The binder covers a mostly β-stranded surface on a DUF4367 domain-containing protein from Clostridiaceae. One part of this surface offers a tryptophan and a histidine among charged and polar neighbors. The other offers a strand whose backbone is open to pairing, followed by a loop.

Target sequence: MKKNASILLLIALAFTLLACKKDIPEAAYMDFITQLEEMNFSVNAEVTDKDILQGERRWLTVNETEHITVYLYDSGSSMEKDASNIDEGGTGYHNGNDSVEISWVSYPHFYKTDNIIILYVGEDETMIHALEDILGDQFAGYQG

Starting minibinder, 87 residues: MELSTKDGRYKLTAKFIKLPNMYQVNFDIEENGKKRKVIEPVERPDGKPERPTKEEMKELAREALALLGIDVKEEDIIIENDEDENQ

Backbone model:
Amino acid sequence: MKKNASILLLIALAFTLLACKKDIPEAAYMDFITQLEEMNFSVNAEVTDKDILQGERRWLTVNETEHITVYLYDSGSSMEKDASNIDEGGTGYHNGNDSVEISWVSYPHFYKTDNIIILYVGEDETMIHALEDILGDQFAGYQG
Amino acid sequence: MELSTKDGRYKLTAKFIKLPNMYQVNFDIEENGKKRKVIEPVERPDGKPERPTKEEMKELAREALALLGIDVKEEDIIIENDEDENQ
């Protein structure tokens, strides 16, 4: 008749112990998503393949209509290095030997904080204002 | 997919990334051993990811070359190899 309370504790402890640490800190990324949700945006996130930037890529669908890409780096230093390869207009990426031109479907807006780069391609002023509130001024892309 | 211009001057290799709401086409473009890249997102009116057709790929290649300052007509773009193992 005794239920073993240790089983419940082991399950809870297993959840915490099974959370193997990735090499890449996710605190800033999770905080960014939380702040969007606190502003009443719905967010669905997927891991996608890398492209030109060196960070791990996450594809966010916000309110089922807007899309935000987040690039996660193992440090703020590696993030800043990669961010420096993006030209001021946000249409080129140049890392010494490679030169990449990007055909954006709308206006690119690049933000950075901690160990992440955030890219919004679009024109929605509510989204832009929310990103500015969370992240500050964009560092590259369309300035209006 | 591999494409080229009729004059043999440019070779393009297209790689496809399927995203939740579009396809992203990454072109590697080679001229005389010099390599450059162009990324072109392909959005559909319904917001669903649909792979570009062969006809669309010729126009995308023309646009990619145009982004690099290279003026080539779509009719002068030839699809050399249409293999795609991950379609």
């Amino acid at each position: 008749m005794k239920k073993n309370a240790s089983i419940l504790l082991l399950i809870a402890l297993a959840f915490t112990l099974l959370a193997c640490k990735k090499d890449i800190p996710e605190a800033a990324y999770m905080d960014f998503i939380t702040q969007l949700e606190e502003m009443n945006f719905s967010v669905n996130a997927e891991v996608t393949d890398k492209d030109i930037l060196q960070g791990e890529r996450r594809w966010l669908t916000v309110n089922e209509t807007e899309h935000i890409t987040v690039y996660l780096y193992d440090s703020g230093s590696s993030m800043e290095k990669d961010a420096s390869n993006i030209d001021e207009g946000g249409t080129g990426y140049h890392n010494g030997n490679d030169s990449v031109e990007i055909s954006w479907v709308s206006y690119p807006h690049f933000y950075k904080t901690d160990n992440i780069i955030i890219l919004y391609v679009g024109e929605d002023e509510t989204m832009i204002h929310a990103l500015e509130d969370i992240l500050g001024d964009q560092f590259a892309g369309y300035q209006g | 997919m591999e494409l080229s211009t009729k004059d043999g001057r440019y070779k393009l290799t297209a790689k496809f990334i399927k995203l939740p709401n579009m396809y992203q086409v990454n072109f590697d473009i080679e001229e005389n051993g010099k390599k450059r890249k162009v990324i072109e997102p392909v959005e559909r009116p319904d917001g669903k990811p649909e792979r570009p057709t062969k006809e669309e790929m010729k126009e995308l290649a023309r646009e990619a070359l145009a982004l690099l300052g290279i003026d080539v007509k779509e009719e002068d773009i030839i699809i050399e190899n249409d293999e795609d193992e991950n379609q």

All structures here are computed models of the complex, and the binding outcomes are predictions drawn from them, not measurements.

At the start, binder residues Leu19 through Met22 gather around the target's Trp59, and binder Gln24 hydrogen-bonds to target Arg57. The binder's fourth strand pairs through the backbones of Lys37 and Ile39 with the target's Ser99, Glu101 and Ser103. Each variant is built on the best design so far, called the template, and compared with it.

According to the structural model, L19I+L67K decreases binding. In the template, Leu19 on the binder's second strand rests against target Thr48 and Trp59, while Leu67 on its helix meets target Ser103. The variant cannot be placed reliably, so the altered branching and the added charge both remain possible causes.

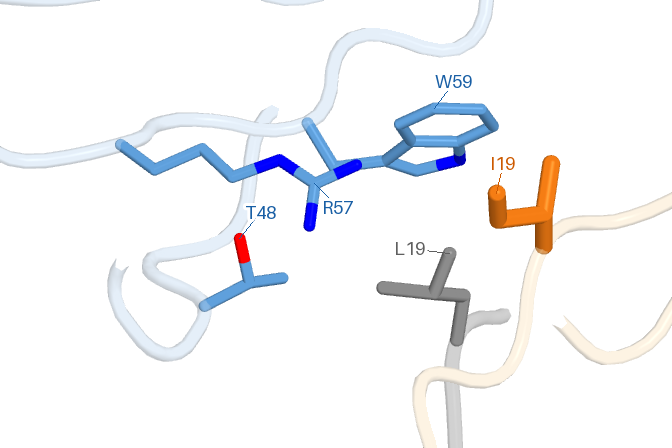
L19I beside target Thr48, Arg57 and Trp59, with the old side chain gray, the new one orange and target residues blue. Here and below, any dashes link polar atoms that lie close in one sampled model; some don't hold up in repeat predictions, and the text doesn't count them.

Owing to L19M+N21H, the complex is predicted to weaken. Asn21, in a binder loop, touches target Trp59 and hydrogen-bonds to target His67. A bulkier histidine and a more flexible neighbor may fit this patch poorly, but the variant's contacts are too uncertain to tell.

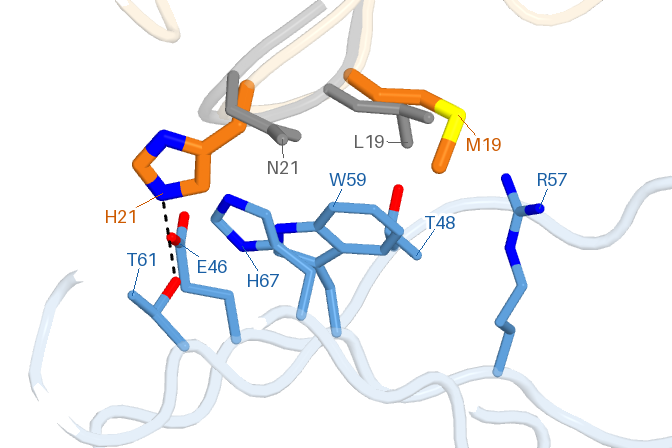
L19M+N21H with target Thr48, Trp59 and His67.

The predicted effect of V38Y+I39L on binding is detrimental. Both positions lie in the binder's pairing strand, where Val38 only grazes target Glu101 but Ile39 nestles among target Ile52, Val100 and Ile102. No dependable arrangement emerges. Losing β-branched residues, which favor strands, could be the cost.

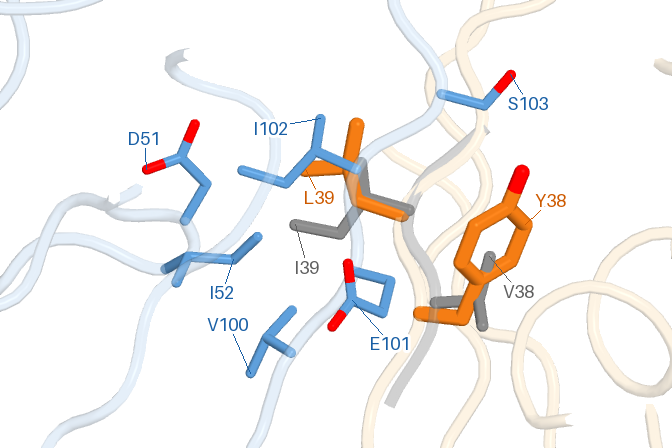
V38Y+I39L with target Ile52, Val100, Glu101 and Ile102.

Against the target, the Q24E form is expected to perform about on a par with the template. On the binder's third strand, the hydrogen bond to target Arg57 becomes a salt bridge. Binder Lys37 gains contact with target Ile52, while binder Glu43 and Leu68 lose their hold on target Val105 and Glu101, respectively. These changes may cancel, and the starting design remains the template.

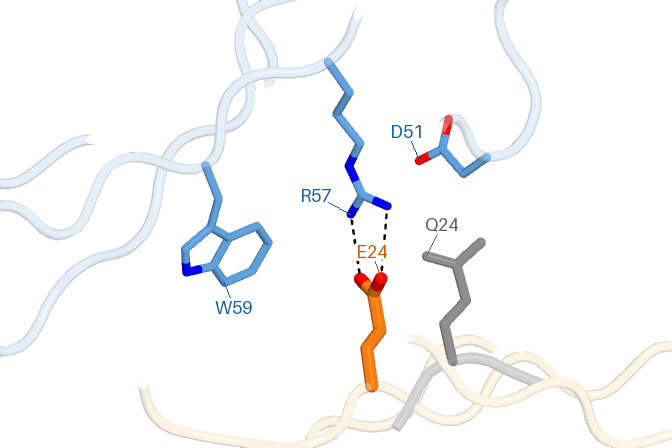
Q24E with target Asp51, Arg57 and Trp59.

The binder bearing N21I+N26H is predicted to stick better than the template. Ile21 gives up the hydrogen bond but still lies against target Trp59 and His67, rings that plausibly suit a hydrocarbon side chain. His26, on the binder's third strand, reaches target Asp51, whereas Asn26 had no lasting partner. Binder Met22 shifts from target Trp59 to Val105, and the contacts with target Thr48 and Arg57 from binder Leu19 and Gln24 lapse. Either mutation could account for the gain, and both carry forward.

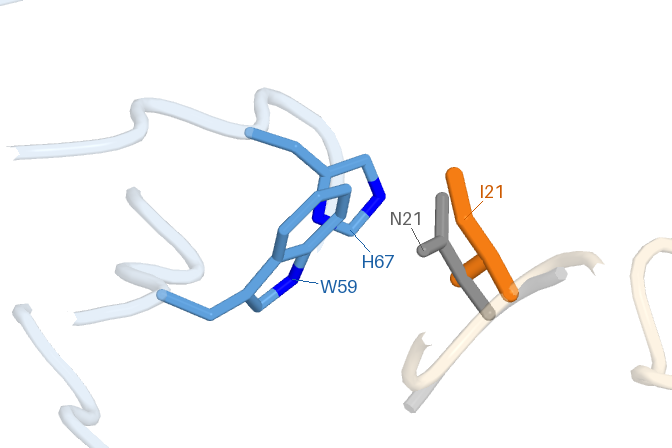
N21I with target Trp59 and His67.

For F16Q+I21N, predicted affinity falls far below the template's. Binder Ile21 reverts to a polar residue beside target Trp59 and His67, and the model finds no convincing placement. Phe16, on the binder's second strand, has no persistent target contact but may support the fold, so the reversion cannot take the blame alone.

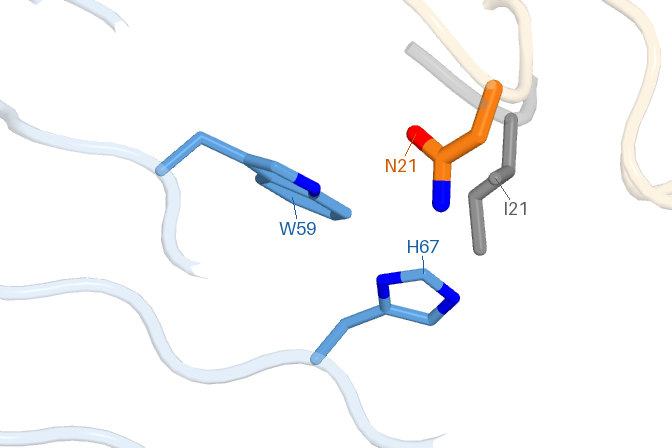
I21N overlaid on the earlier design's pose, with target Trp59 and His67.

In the model, I39L+L67Y decreases binding. Binder Leu67 now only brushes target Ser103, while binder Ile39 still sits against target Ile52, Val100 and Ile102. The variant's geometry is unresolved. This second setback involving I39L suggests that the patch prefers isoleucine's shape, though another mutation accompanies it each time.

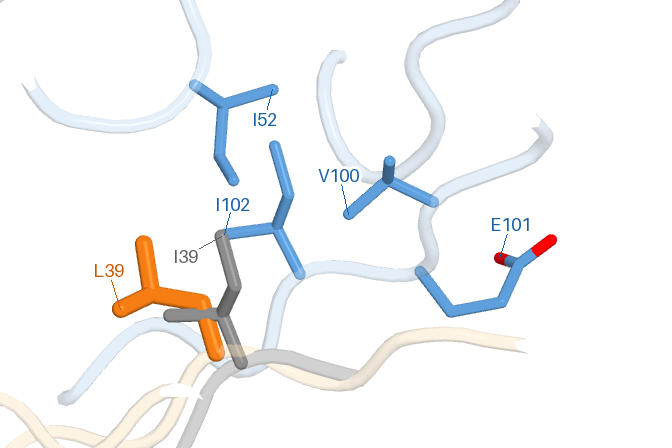
I39L with target Ile52, Val100, Glu101 and Ile102.

With P41A, the modeled complex strengthens. Pro41, on the binder's pairing strand, leans on target Ser103 and Val105, which alanine hardly reaches. Binder Met22 and Glu43 also lose Val105, but binder Leu19 regains target Thr48 and binder Gln24 again hydrogen-bonds to target Arg57. Removing proline's backbone constraint may let the binder settle more comfortably. Ala41 joins the template.

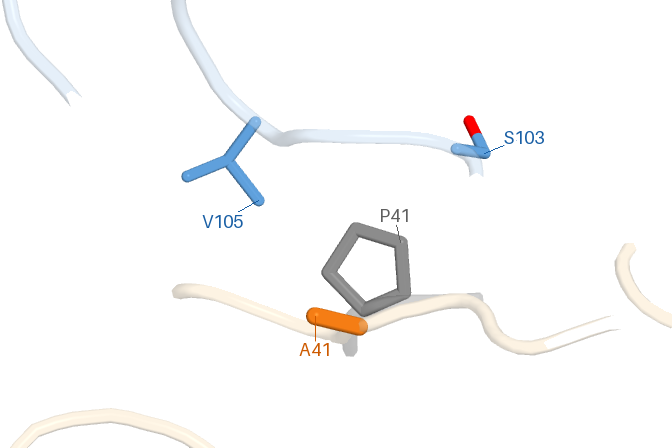
P41A with target Ser103 and Val105.

The computed effect of E40L on binding is unfavorable. Glutamate and leucine alike only skim target Ser103 from the pairing strand. Binder Ala41 gains a backbone hydrogen bond to that serine, while binder Gln24 loses its bond to target Arg57. That loss may matter, but the contacts at the mutated position do not explain the result.

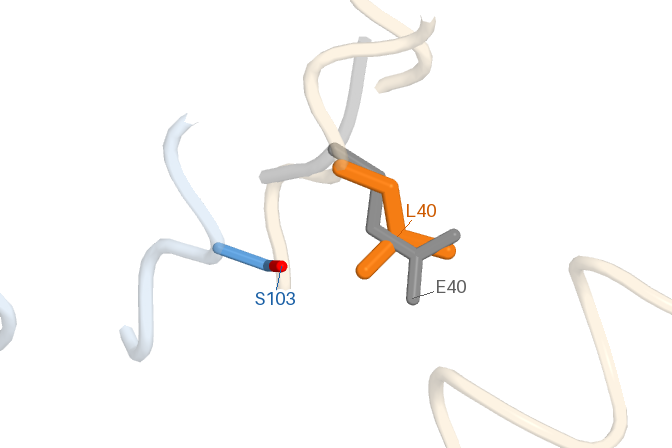
E40L with target Ser103.

The I17V+L67Q form is predicted to perform far worse than the template. Ile17, on the binder's second strand, lies at the fringe of target Asp49, Lys50 and Arg57, and binder Leu67 is similarly marginal at target Ser103. The variant has no trustworthy placement. Such light contacts hardly explain so large a drop, which may instead involve the binder's own packing.

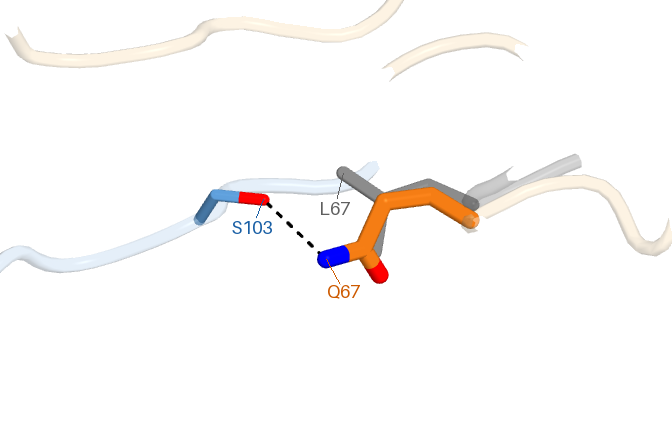
L67Q with target Ser103.

The binder bearing L67S+L68A is expected to stick much less well than the template. These helix leucines make only glancing contact with target Ser103 and Glu101, and where their replacements sit is uncertain. Shrinking both may remove hydrophobic support between the binder's helix and sheet.

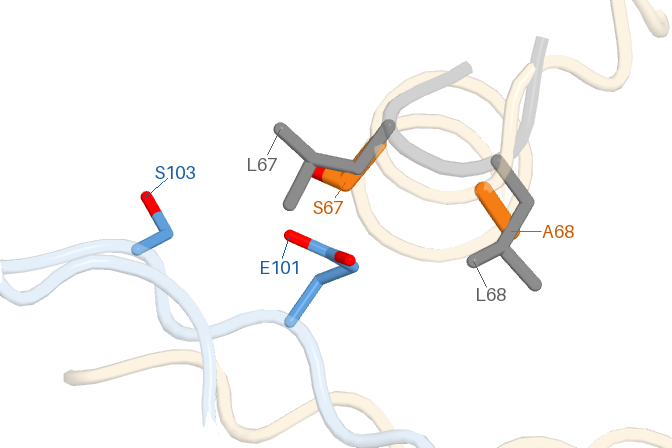
L67S+L68A overlaid on the earlier design's pose, with target Glu101 and Ser103.

For P20R, computed affinity is greatly diminished versus the template. Binder Pro20 fits against target Glu46 and Trp59. Arginine could in principle pair with that glutamate, yet no reliable complex forms in the model. This lone mutation suggests that the loop depends on proline's compact shape or rigidity.

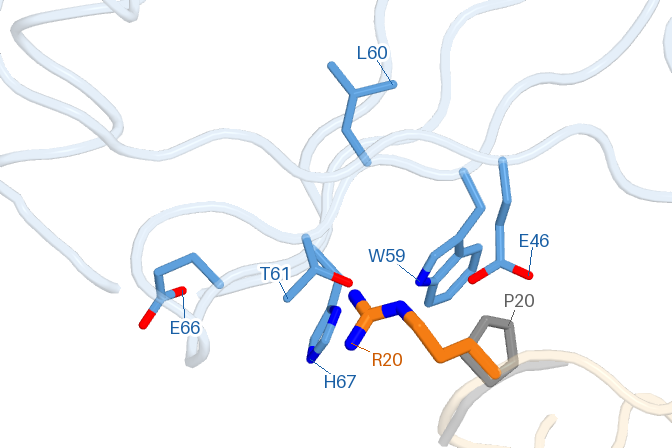
P20R overlaid on the earlier design's pose, with target Glu46, Trp59 and their neighbors.

According to the model, I17Y+L19K sharply decreases binding. A large ring replaces the binder's peripheral Ile17, and a charge replaces its Leu19 against target Thr48 and Trp59. Burying lysine there could be costly, although the new contacts are undetermined and the tyrosine may contribute.

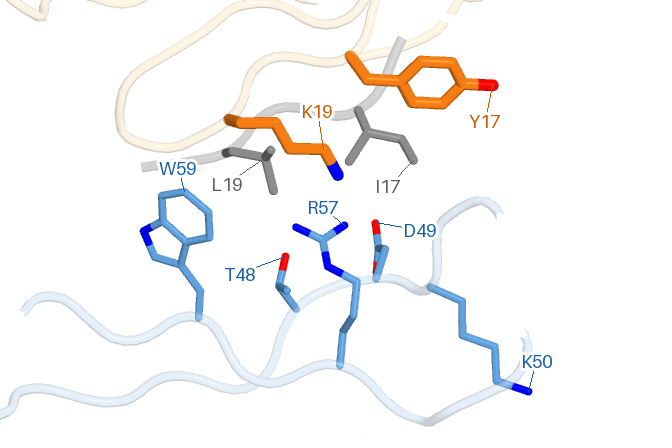
I17Y+L19K with target Thr48, Asp49, Lys50, Arg57 and Trp59.

Owing to A41Y, the predicted complex strengthens greatly. Where alanine scarcely met target Ser103 and Val105, tyrosine lies against target Trp104 and Val105. Its broad ring probably covers nonpolar surface that neither alanine nor proline could, without proline's backbone constraint. Elsewhere, binder Pro20 adds target Thr48 and binder Glu43 recovers target Val105. Target Asp51 exchanges its contact with binder His26 for a hydrogen bond from binder Gln24. This variant becomes the template.

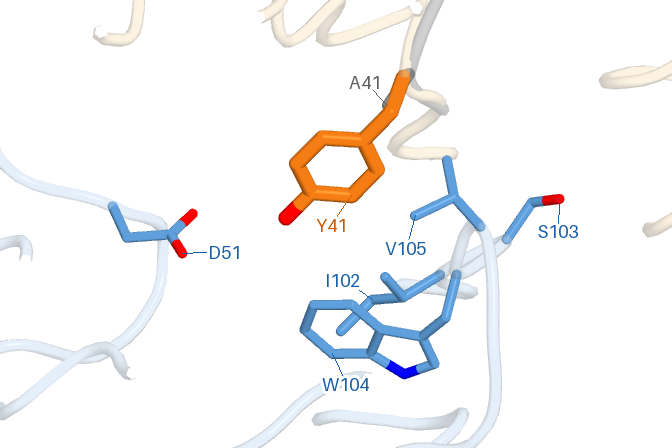
A41Y with target Ser103, Trp104 and Val105.

The modeled effect of Q24Y+E43Y on binding is strongly detrimental. Binder Gln24 bonds to both Asp51 and Arg57 of the target, whereas Tyr24 keeps only Arg57. Tyr43, in a binder loop, touches target Val105 as glutamate did. Binder Pro20 loses target Glu46 and Thr48, and binder Ile21 loses target Trp59, suggesting that added bulk displaces their loop. New contacts, including a salt bridge from binder Lys37 to target Asp98, apparently do not compensate.

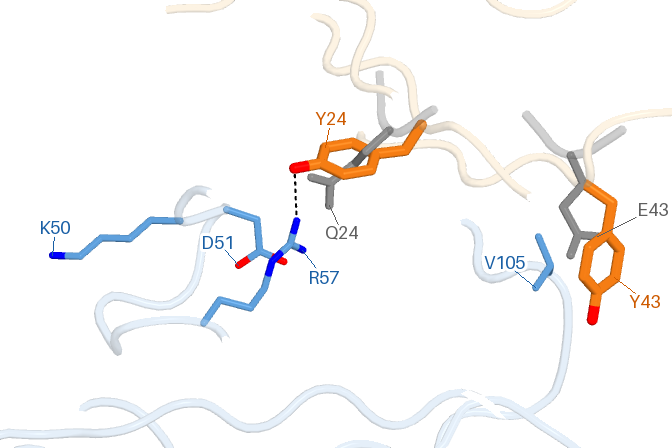
Q24Y+E43Y with target Lys50, Asp51, Arg57 and Val105.

Against the target, the Q24M form is predicted to fare far worse than the template. Methionine is close to glutamine in size but forfeits the hydrogen bonds to target Asp51 and Arg57, keeping only a faint touch on Asp51. Binder Lys37 also slips from target Ile52. Together with the earlier tolerance of glutamate, this points to a need for a polar tip here.

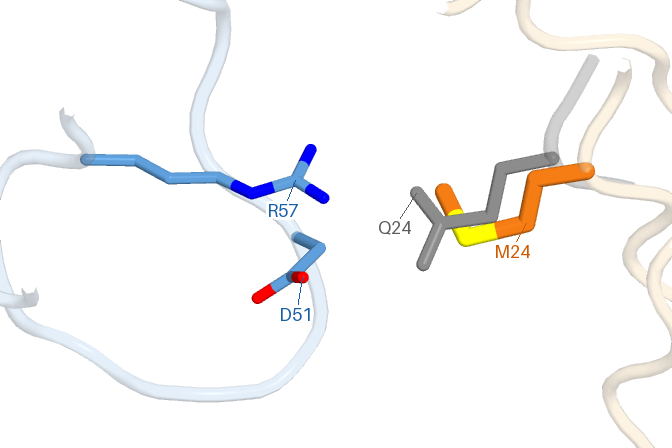
Q24M with target Asp51 and Arg57.

The binder bearing L19M+I21F is expected to stick far more weakly than the template. Met19 keeps target Trp59 but loses Thr48, while Phe21 meets target Trp59 and His67 as isoleucine did. Binder Pro20 leaves target Glu46 and Thr48, and binder Gln24 releases target Arg57. The longer side chains may hold their neighbors away from the surface.

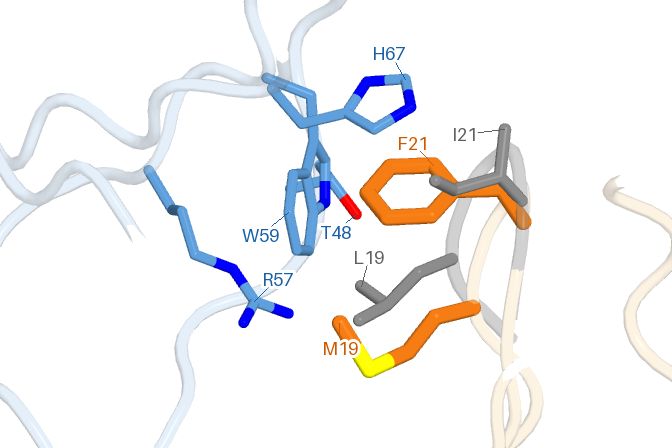
L19M+I21F with target Thr48, Arg57, Trp59 and His67.

For P20V+R36F, predicted affinity drops steeply from the template's. Binder Pro20 contacts target Glu46, Thr48 and Trp59, whereas Arg36 on the pairing strand just reaches target Ser99. The variant's position is unclear. The result agrees with a need for proline, but R36F may share the responsibility.

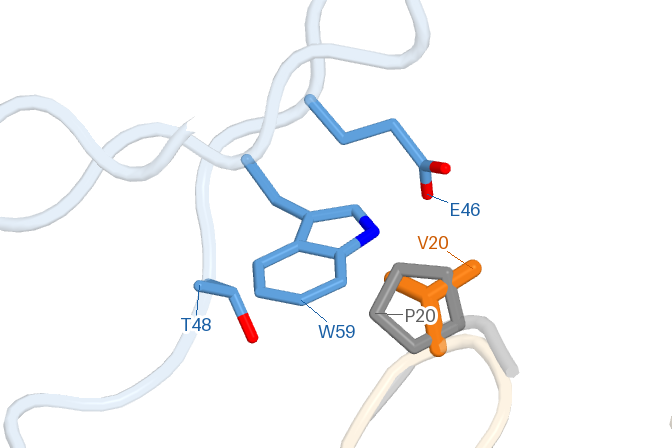
P20V with target Glu46, Thr48 and Trp59.

The best design overall carries N21I+N26H+P41Y relative to the start, with position 41 passing through alanine. Its interface is modeled with confidence, and its predicted binding is far better than the starting design's.

Final sequence: MELSTKDGRYKLTAKFIKLPIMYQVHFDIEENGKKRKVIEYVERPDGKPERPTKEEMKELAREALALLGIDVKEEDIIIENDEDENQ

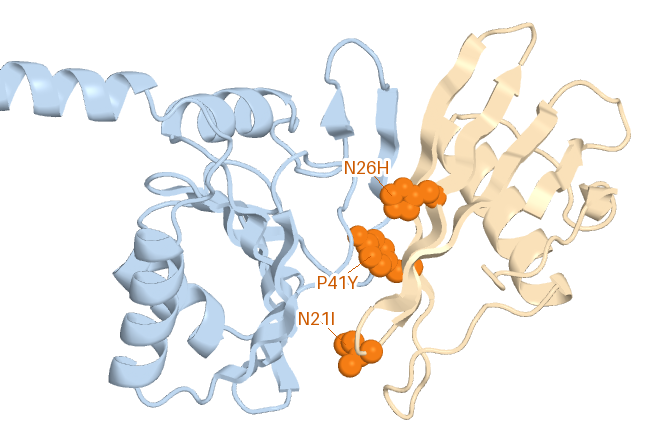
The whole final complex, with the target pale blue, the binder pale orange and the side chains of N21I+N26H+P41Y as orange spheres.

The predictions favor a binder that pairs with the target's open strand and covers the nonpolar patches nearby. Binder Lys37 and Ile39 supply the backbone pairing, with the β-branched Ile39 seated on target Ile52, Val100 and Ile102. Tyrosine at binder position 41, against target Trp104 and Val105, gives the clearest single gain. Around target Trp59, the favored binder set is compact and nonpolar: Leu19, a rigid Pro20 and Ile21, although the benefit of Ile21 is never separated from that of His26. Binder position 24 is best served by a modest polar side chain, with glutamine able to bridge target Asp51 and Arg57.

The predictions disfavor replacing binder Pro20, putting methionine at position 24 or putting leucine at position 40. On the weaker evidence of paired mutations, they also argue against charged or longer residues at position 19, rings at positions 21 and 24, leucine at position 39, and removing hydrophobic residues such as Phe16, Leu67 and Leu68, which may hold the binder itself in shape.